Reshaping a nanobody against a Crinkler domain protein

The target was a Crinkler effector protein N-terminal domain-containing protein from the fungal family Glomeraceae. Its site combined helices, strands and loops, with both hydrophobic and polar side chains.

Target sequence, possibly a single domain of the protein: MANTLTLNCLVIPSAEPESVTRHSITTLKISTNETVDQLRPMIKERWPSLFENILPTNFILRKIDSGVVITISDQISQYNNRQGQRGEEMFPYQLISRHFPQQPPNDKIHIIVEI

Starting nanobody: QVQLVESGGGLVQAGDSLRLSCAASGRGFSDYAMGWFRQALGKEREFVAVISGSGGSTYYTDSVKGRFTISRDNAKNTVYLQMNSLKPEDTAVYYCARFEFNLIIDGYNEDLYDYWGQGTQVTVSS

Backbone model:
Amino acid sequence: MANTLTLNCLVIPSAEPESVTRHSITTLKISTNETVDQLRPMIKERWPSLFENILPTNFILRKIDSGVVITISDQISQYNNRQGQRGEEMFPYQLISRHFPQQPPNDKIHIIVEI
Amino acid sequence: QVQLVESGGGLVQAGDSLRLSCAASGRGFSDYAMGWFRQALGKEREFVAVISGSGGSTYYTDSVKGRFTISRDNAKNTVYLQMNSLKPEDTAVYYCARFEFNLIIDGYNEDLYDYWGQGTQVTVSS
Repeated sequence: MANTLTLNCLVIPSAEPESVTRHSITTLKISTNETVDQLRPMIKERWPSLFENILPTNFILRKIDSGVVITISDQISQYNNRQGQRGEEMFPYQLISRHFPQQPPNDKIHIIVEI
Repeated sequence: QVQLVESGGGLVQAGDSLRLSCAASGRGFSDYAMGWFRQALGKEREFVAVISGSGGSTYYTDSVKGRFTISRDNAKNTVYLQMNSLKPEDTAVYYCARFEFNLIIDGYNEDLYDYWGQGTQVTVSS
């Protein structure tokens, strides 16, 4: 049965991760029976100028299982300190249910968007 | 428009407990993290605790960690602060406030709260 999920996404520009703020977070609604590729236009619509010059190969989605943090700096540090284990890459043809079979706790970041 | 009304303050002795309540009006209460701040006489207002929109995440300033518990009842549009083992240095006006989104990230920063209650006085005598 398809369910609509609410997923919190954080955009991290790889060239300037220190520029990330709370404004780099967006919440998206997507069905479990949709594909990861369907997240891309939703994300681009939130920040059209930011994604204007982003090549498709530089637009990576990663599922993360981060702890609860109080600052965006701690979230970035937690993400960076997992070199080689920055979370599972979400490939375009995979169903959302492959990564999120049910609503995850809505009080954390679920997806990192690397650009 | 959102209104926040605190209650439960009073005069107590050191070691006592108090429970503060904050009733919120309006819709979408669970879409917003809620915070408690306090301001002692002659001091800057300081962060005490924040709870996520769902209630699943909490964070506390170091001086109250282990003694205070923030909680919420989204069915009643109410956030609570259970204050145990009160000390004279906890004496302050306590304010509840609504954060700009449902996560607690940057929730220590009072500038990111868009609605504030009038405050309730807590006085802890030695």

The target site comprised R22, I72 and Q75 in helices; T6, N8, I25, T27 and K29 in strands; and the loop stretches V68 to T71 and N106 to I109. Numbering is sequential along each chain. A structure prediction model produced every structure and binding outcome here, and none was measured. Each trial applied one or more swaps to the reference, the best binder so far.

Trial 1 made the swap N102S in CDR3. The starting nanobody could not be placed reliably, so N102 had no assignable contacts. Predicted affinity increased greatly, and the variant became the reference. S102 hydrogen-bonded to target N8 and to the backbone of target N106, and also rested against N106. Its short hydroxyl side chain probably fitted a tight polar spot that the longer amide did not.

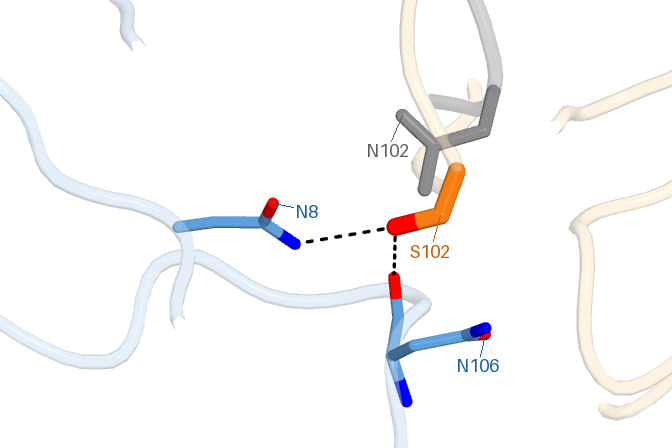
N102S beside target N8 and N106, with the old side chain gray, the new one orange and target residues blue. Throughout, dashed lines are the polar contacts of just the one model drawn; the discussion ignores those that don't recur across predictions.

Trial 2, F101G, removed a CDR3 ring that lay against target I25. The variant scored far below the reference and had no dependable pose. Glycine likely cost both the hydrophobic contact and some of the loop's rigidity.

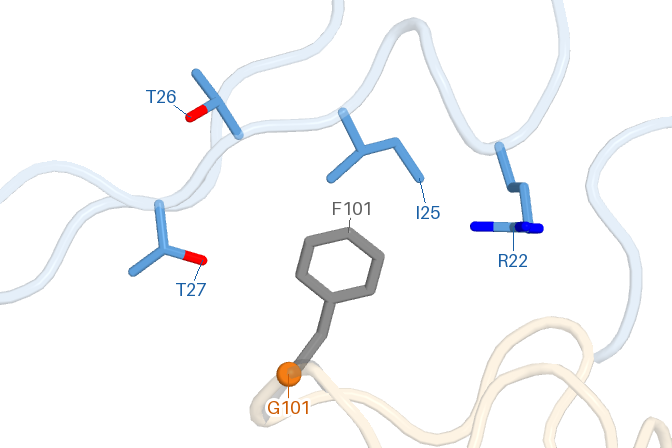
F101G overlaid on the reference pose, near target R22, I25 and T27.

Trial 3 was D31R/S102D. Binder D31, in CDR1, formed a salt bridge with target K29, while S102 bonded to target N8 and N106. The predicted effect was strongly negative, and the model could not settle on a complex. Arginine may have repelled K29, or aspartate may have suited the serine's spot poorly, but the pair did not separate these explanations.

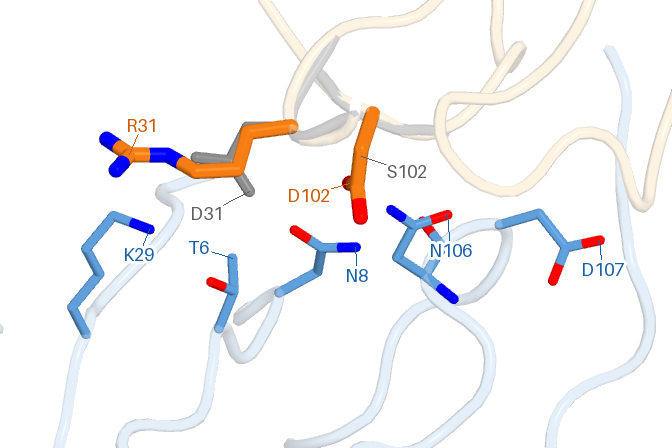
D31R/S102D overlaid on the reference pose, near target N8, K29 and N106.

Trial 4, D31F/L103F, changed the partner of target K29 and a CDR3 leucine nestled against target N8, D107 and I109. By the model, this variant was far less likely to bind. No reliable pose emerged. Loss of the salt bridge and crowding at binder position 103 were both plausible causes.

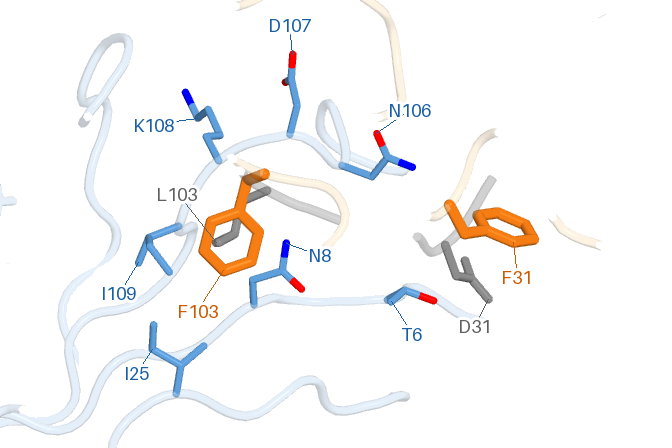
D31F/L103F with target T6, N8, D107 and I109.

In trial 5, F101W enlarged the ring that touched target I25. It scored below the reference. W101 kept that contact and reached target R22, while binder L103 gained target K108 and binder Y108 gained target I70. However, the D31 salt bridge, the S102 bond to target N8 and the L103 contact with target I109 disappeared. The larger ring seemingly displaced its neighbours, so the added contacts came at a price.

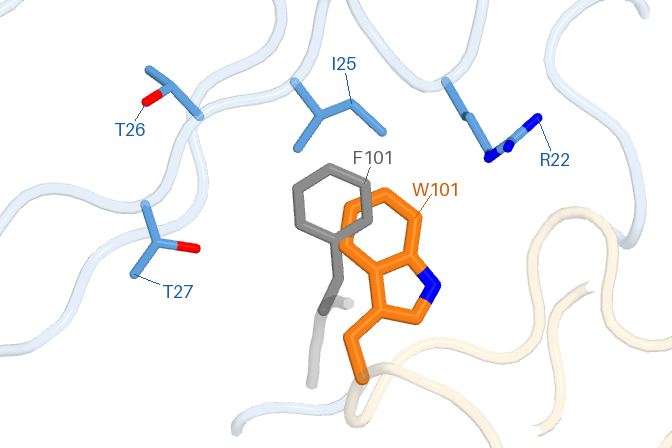
F101W with target R22, I25 and T27.

Trial 6 introduced S57K in CDR2, where serine touched target V68 and D107 and hydrogen-bonded to the latter. The swap was predicted to diminish binding sharply. K57 still touched both but lacked the hydrogen bond, and binder S54 lost a bond to target N106, although L103 gained target K108. An opposite charge near D107 apparently could not replace a short, well-placed hydroxyl.

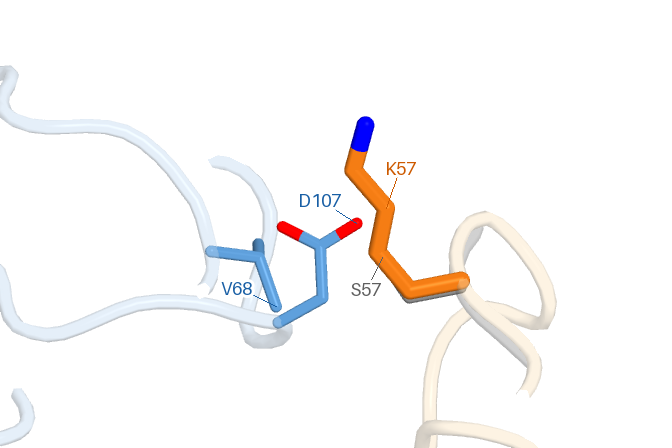
S57K with target V68 and D107.

Trial 7, D31G/L103S, trimmed the side chain paired with target K29 and the one lying against target N8, D107 and I109. Predicted affinity decreased steeply, leaving the binder's placement uncertain. Losing the charge, the leucine's bulk or both could have been responsible.

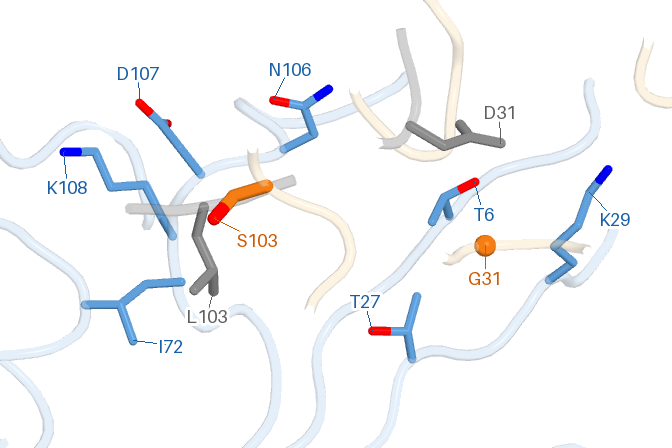
D31G/L103S with target K29, N106, D107 and K108.

Trial 8 tested I105F in CDR3, where isoleucine sat among target V69, T71, I72, Q75 and I109. The variant scored far below the reference and yielded no trustworthy complex. This largely hydrophobic pocket probably required a particular shape, which a broad, rigid ring could not match.

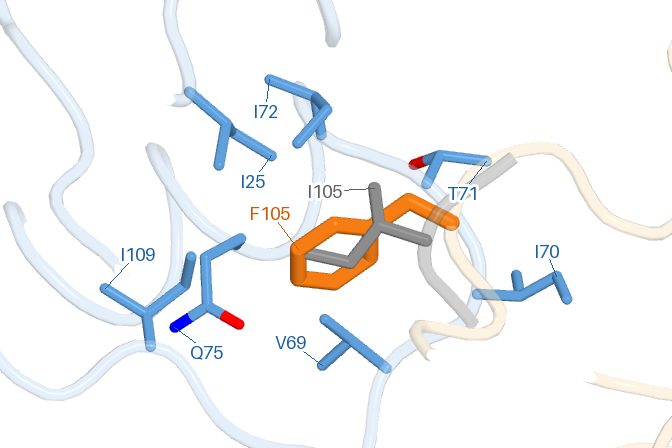
I105F with target V69, T71, I72, Q75 and I109.

Trial 9 combined Y108F/L112A in CDR3. Binder Y108 only grazed target I70 and T71, and L112 leaned on target R22. The predicted effect was strongly positive, and both swaps entered the reference. F108 settled against I70 and T71, and A112 kept the R22 contact. Binder L103 gained target K108, while binder D106 lost target I72. Removing the hydroxyl may have let the ring sit closer, and alanine may have eased crowding, but neither swap was tested alone.

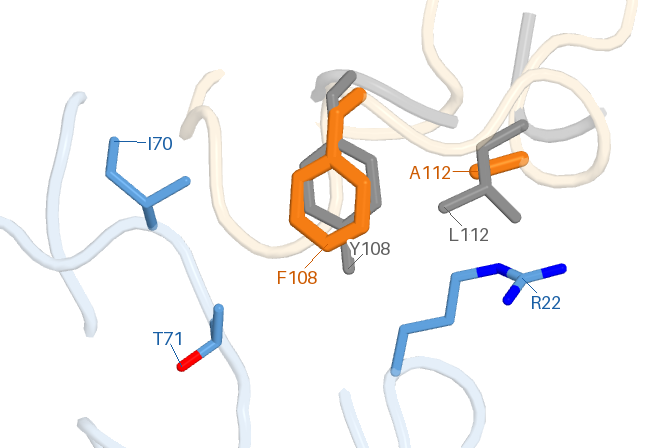
Y108F/L112A with target R22, I70 and T71.

Trial 10 applied D31F alone, replacing the acid paired with target K29. Predicted affinity decreased greatly. F31 merely brushed target T6 and K29, although binder S57 picked up target V68. This isolated swap suggested that the salt bridge mattered, and that its loss could also have hurt the earlier pairs that changed D31.

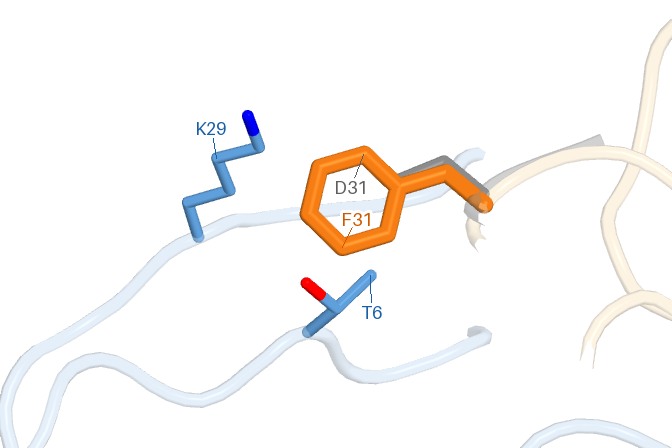
D31F with target T6 and K29.

Trial 11, I104L, moved the branch point of a CDR3 side chain touching target V68 and I70. The swap was predicted to boost binding and was carried forward. L104 kept only I70, but binder I105 now reached target I25, and S57 gained target V68 relative to the previous reference. Leucine perhaps helped by letting nearby residues seat better.

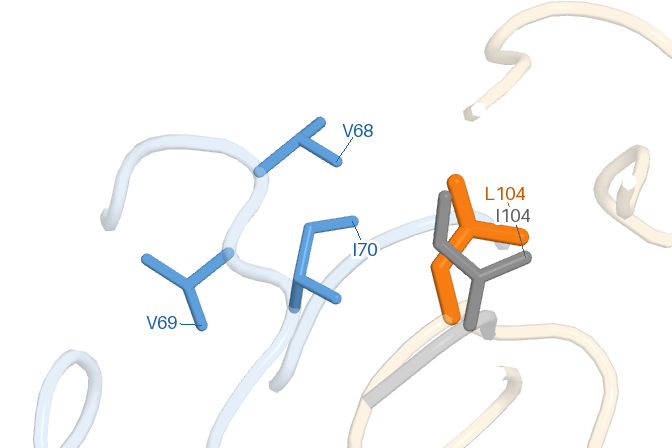
I104L with target V68, V69 and I70.

In trial 12, S57N replaced the serine that touched target V68 and D107 and bonded to D107. The model judged this variant less likely to bind. N57 retained the hydrogen bond and the V68 contact but no longer fitted closely against D107. Together with the lysine result, this suggested that small size counted here as well as hydrogen bonding.

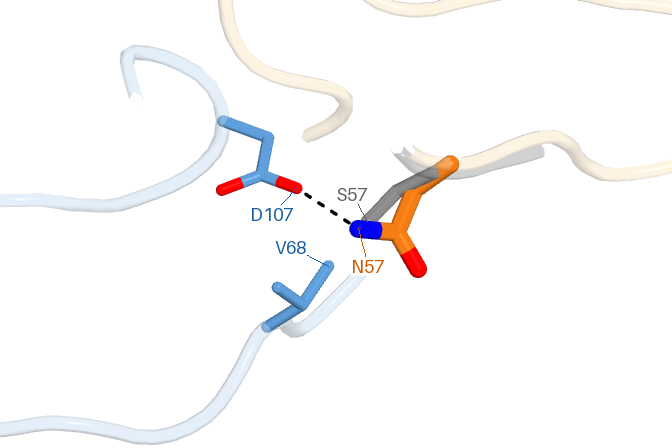
S57N with target V68 and D107.

Trial 13 was S30A/D106E. In CDR1, the backbone of S30 bonded to target N106. In CDR3, binder D106 lay against target R22 in a salt bridge and shared a backbone hydrogen bond with target I70. Predicted affinity was essentially unchanged, and the reference stayed. A30 and E106 kept all these contacts, presumably because backbone bonds need no particular side chain and glutamate preserved the charge.

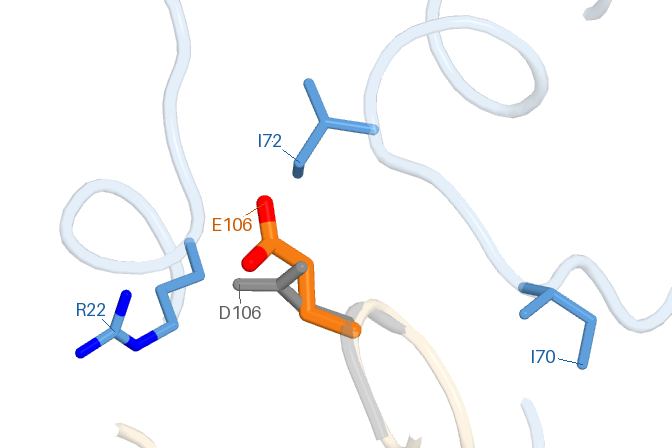
D106E with target R22, I70 and I72.

Trial 14, L104Y/N109Y, altered the leucine resting on target I70 and a CDR3 asparagine that skimmed target R22. It scored far below the reference. The binder shifted, and neither tyrosine found a stable contact. I105 lost target V69 and Q75, and binder D106 lost its salt bridge. One or both rings may have been too bulky for the earlier pose.

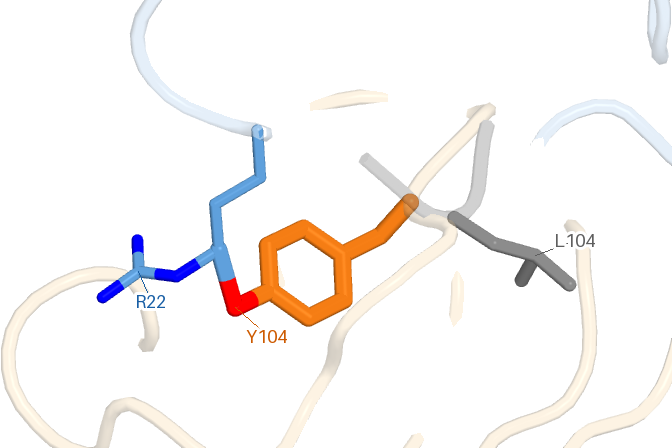
L104Y with target R22, the reference binder overlaid on the new pose.

Trial 15 made G53R/S54D in CDR2. G53 lightly touched target N106, and S54 bonded to it through both backbone and side chain. The pair was predicted to diminish binding severely, and no convincing pose remained. This turn possibly lay too close to the target to accept extra bulk or charge.

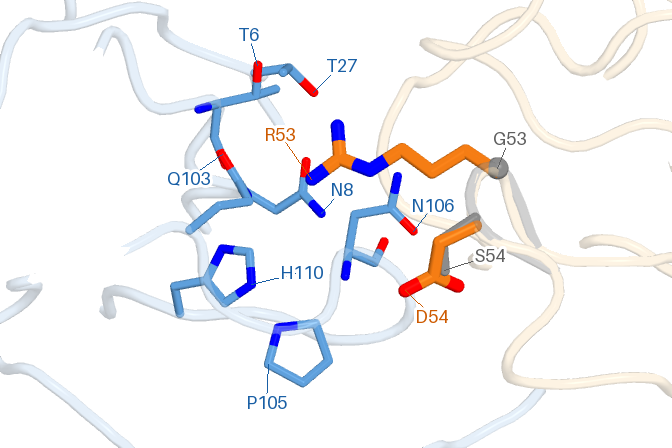
G53R/S54D overlaid on the reference pose, near target T6, N8, P105 and N106.

Trial 16, I105K, changed the isoleucine surrounded by target I25, V69, T71, I72, Q75 and I109. The predicted effect was strongly negative, and the binder could not be placed with confidence. Burying a charge among mostly nonpolar neighbours was probably costly, and lysine, like phenylalanine, lacked isoleucine's compact shape.

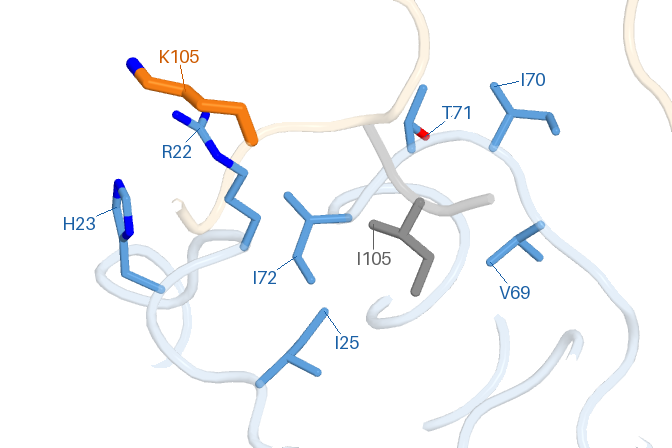
I105K overlaid on the reference pose, near target I25, V69, T71 and I72.

Trial 17, S102N/L104Y, restored the starting asparagine where serine bonded to target N8 and N106, and replaced the leucine on target I70. Predicted affinity decreased sharply, with no reliable complex. Either swap could have been the cause, since N102 belonged to the poorly placed starting design and Y104 to the shifted variant of trial 14.

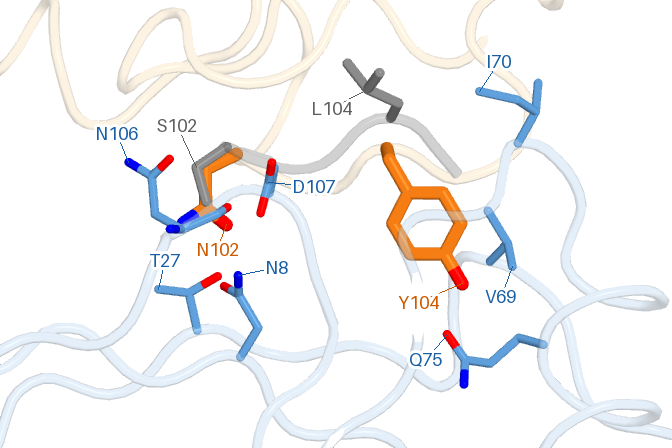
S102N/L104Y overlaid on the reference pose, near target N8, I70 and N106.

The best design overall came from trial 11 and carried N102S/I104L/Y108F/L112A. It scored far above the start, with a confidently predicted interface.

Final nanobody: QVQLVESGGGLVQAGDSLRLSCAASGRGFSDYAMGWFRQALGKEREFVAVISGSGGSTYYTDSVKGRFTISRDNAKNTVYLQMNSLKPEDTAVYYCARFEFSLLIDGFNEDAYDYWGQGTQVTVSS

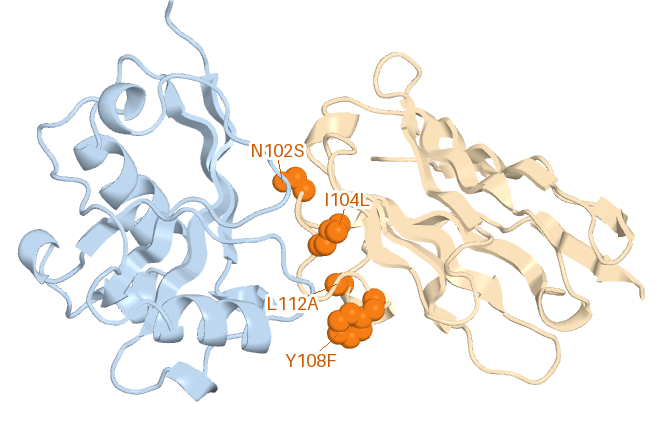
The final complex, with the target pale blue, the binder pale orange and side chains that differ from the start as orange spheres.

The predictions favored an interface carried mainly by CDR3. They preferred a small hydroxyl at binder position 102, facing target N8 and N106, and isoleucine at 105, in the pocket around target V69 and I72. Hydrophobic side chains surrounded these: F101 on target I25, L103 on target I109, and L104 and F108 on target I70. Acids met the target's bases, with binder D31 pairing with K29, and binder E100 and D106 with R22, where glutamate at 106 also appeared acceptable. In CDR2, the small serines S54 and S57 bonded to target N106 and D107.

The predictions disfavored removing the acid at binder position 31, lengthening 57, putting glycine or tryptophan at 101, and placing a ring or positive charge at 105. Resizing 103, adding tyrosine at 104 or 109, and charging 53 and 54 also looked unfavorable, although that evidence came only from paired swaps.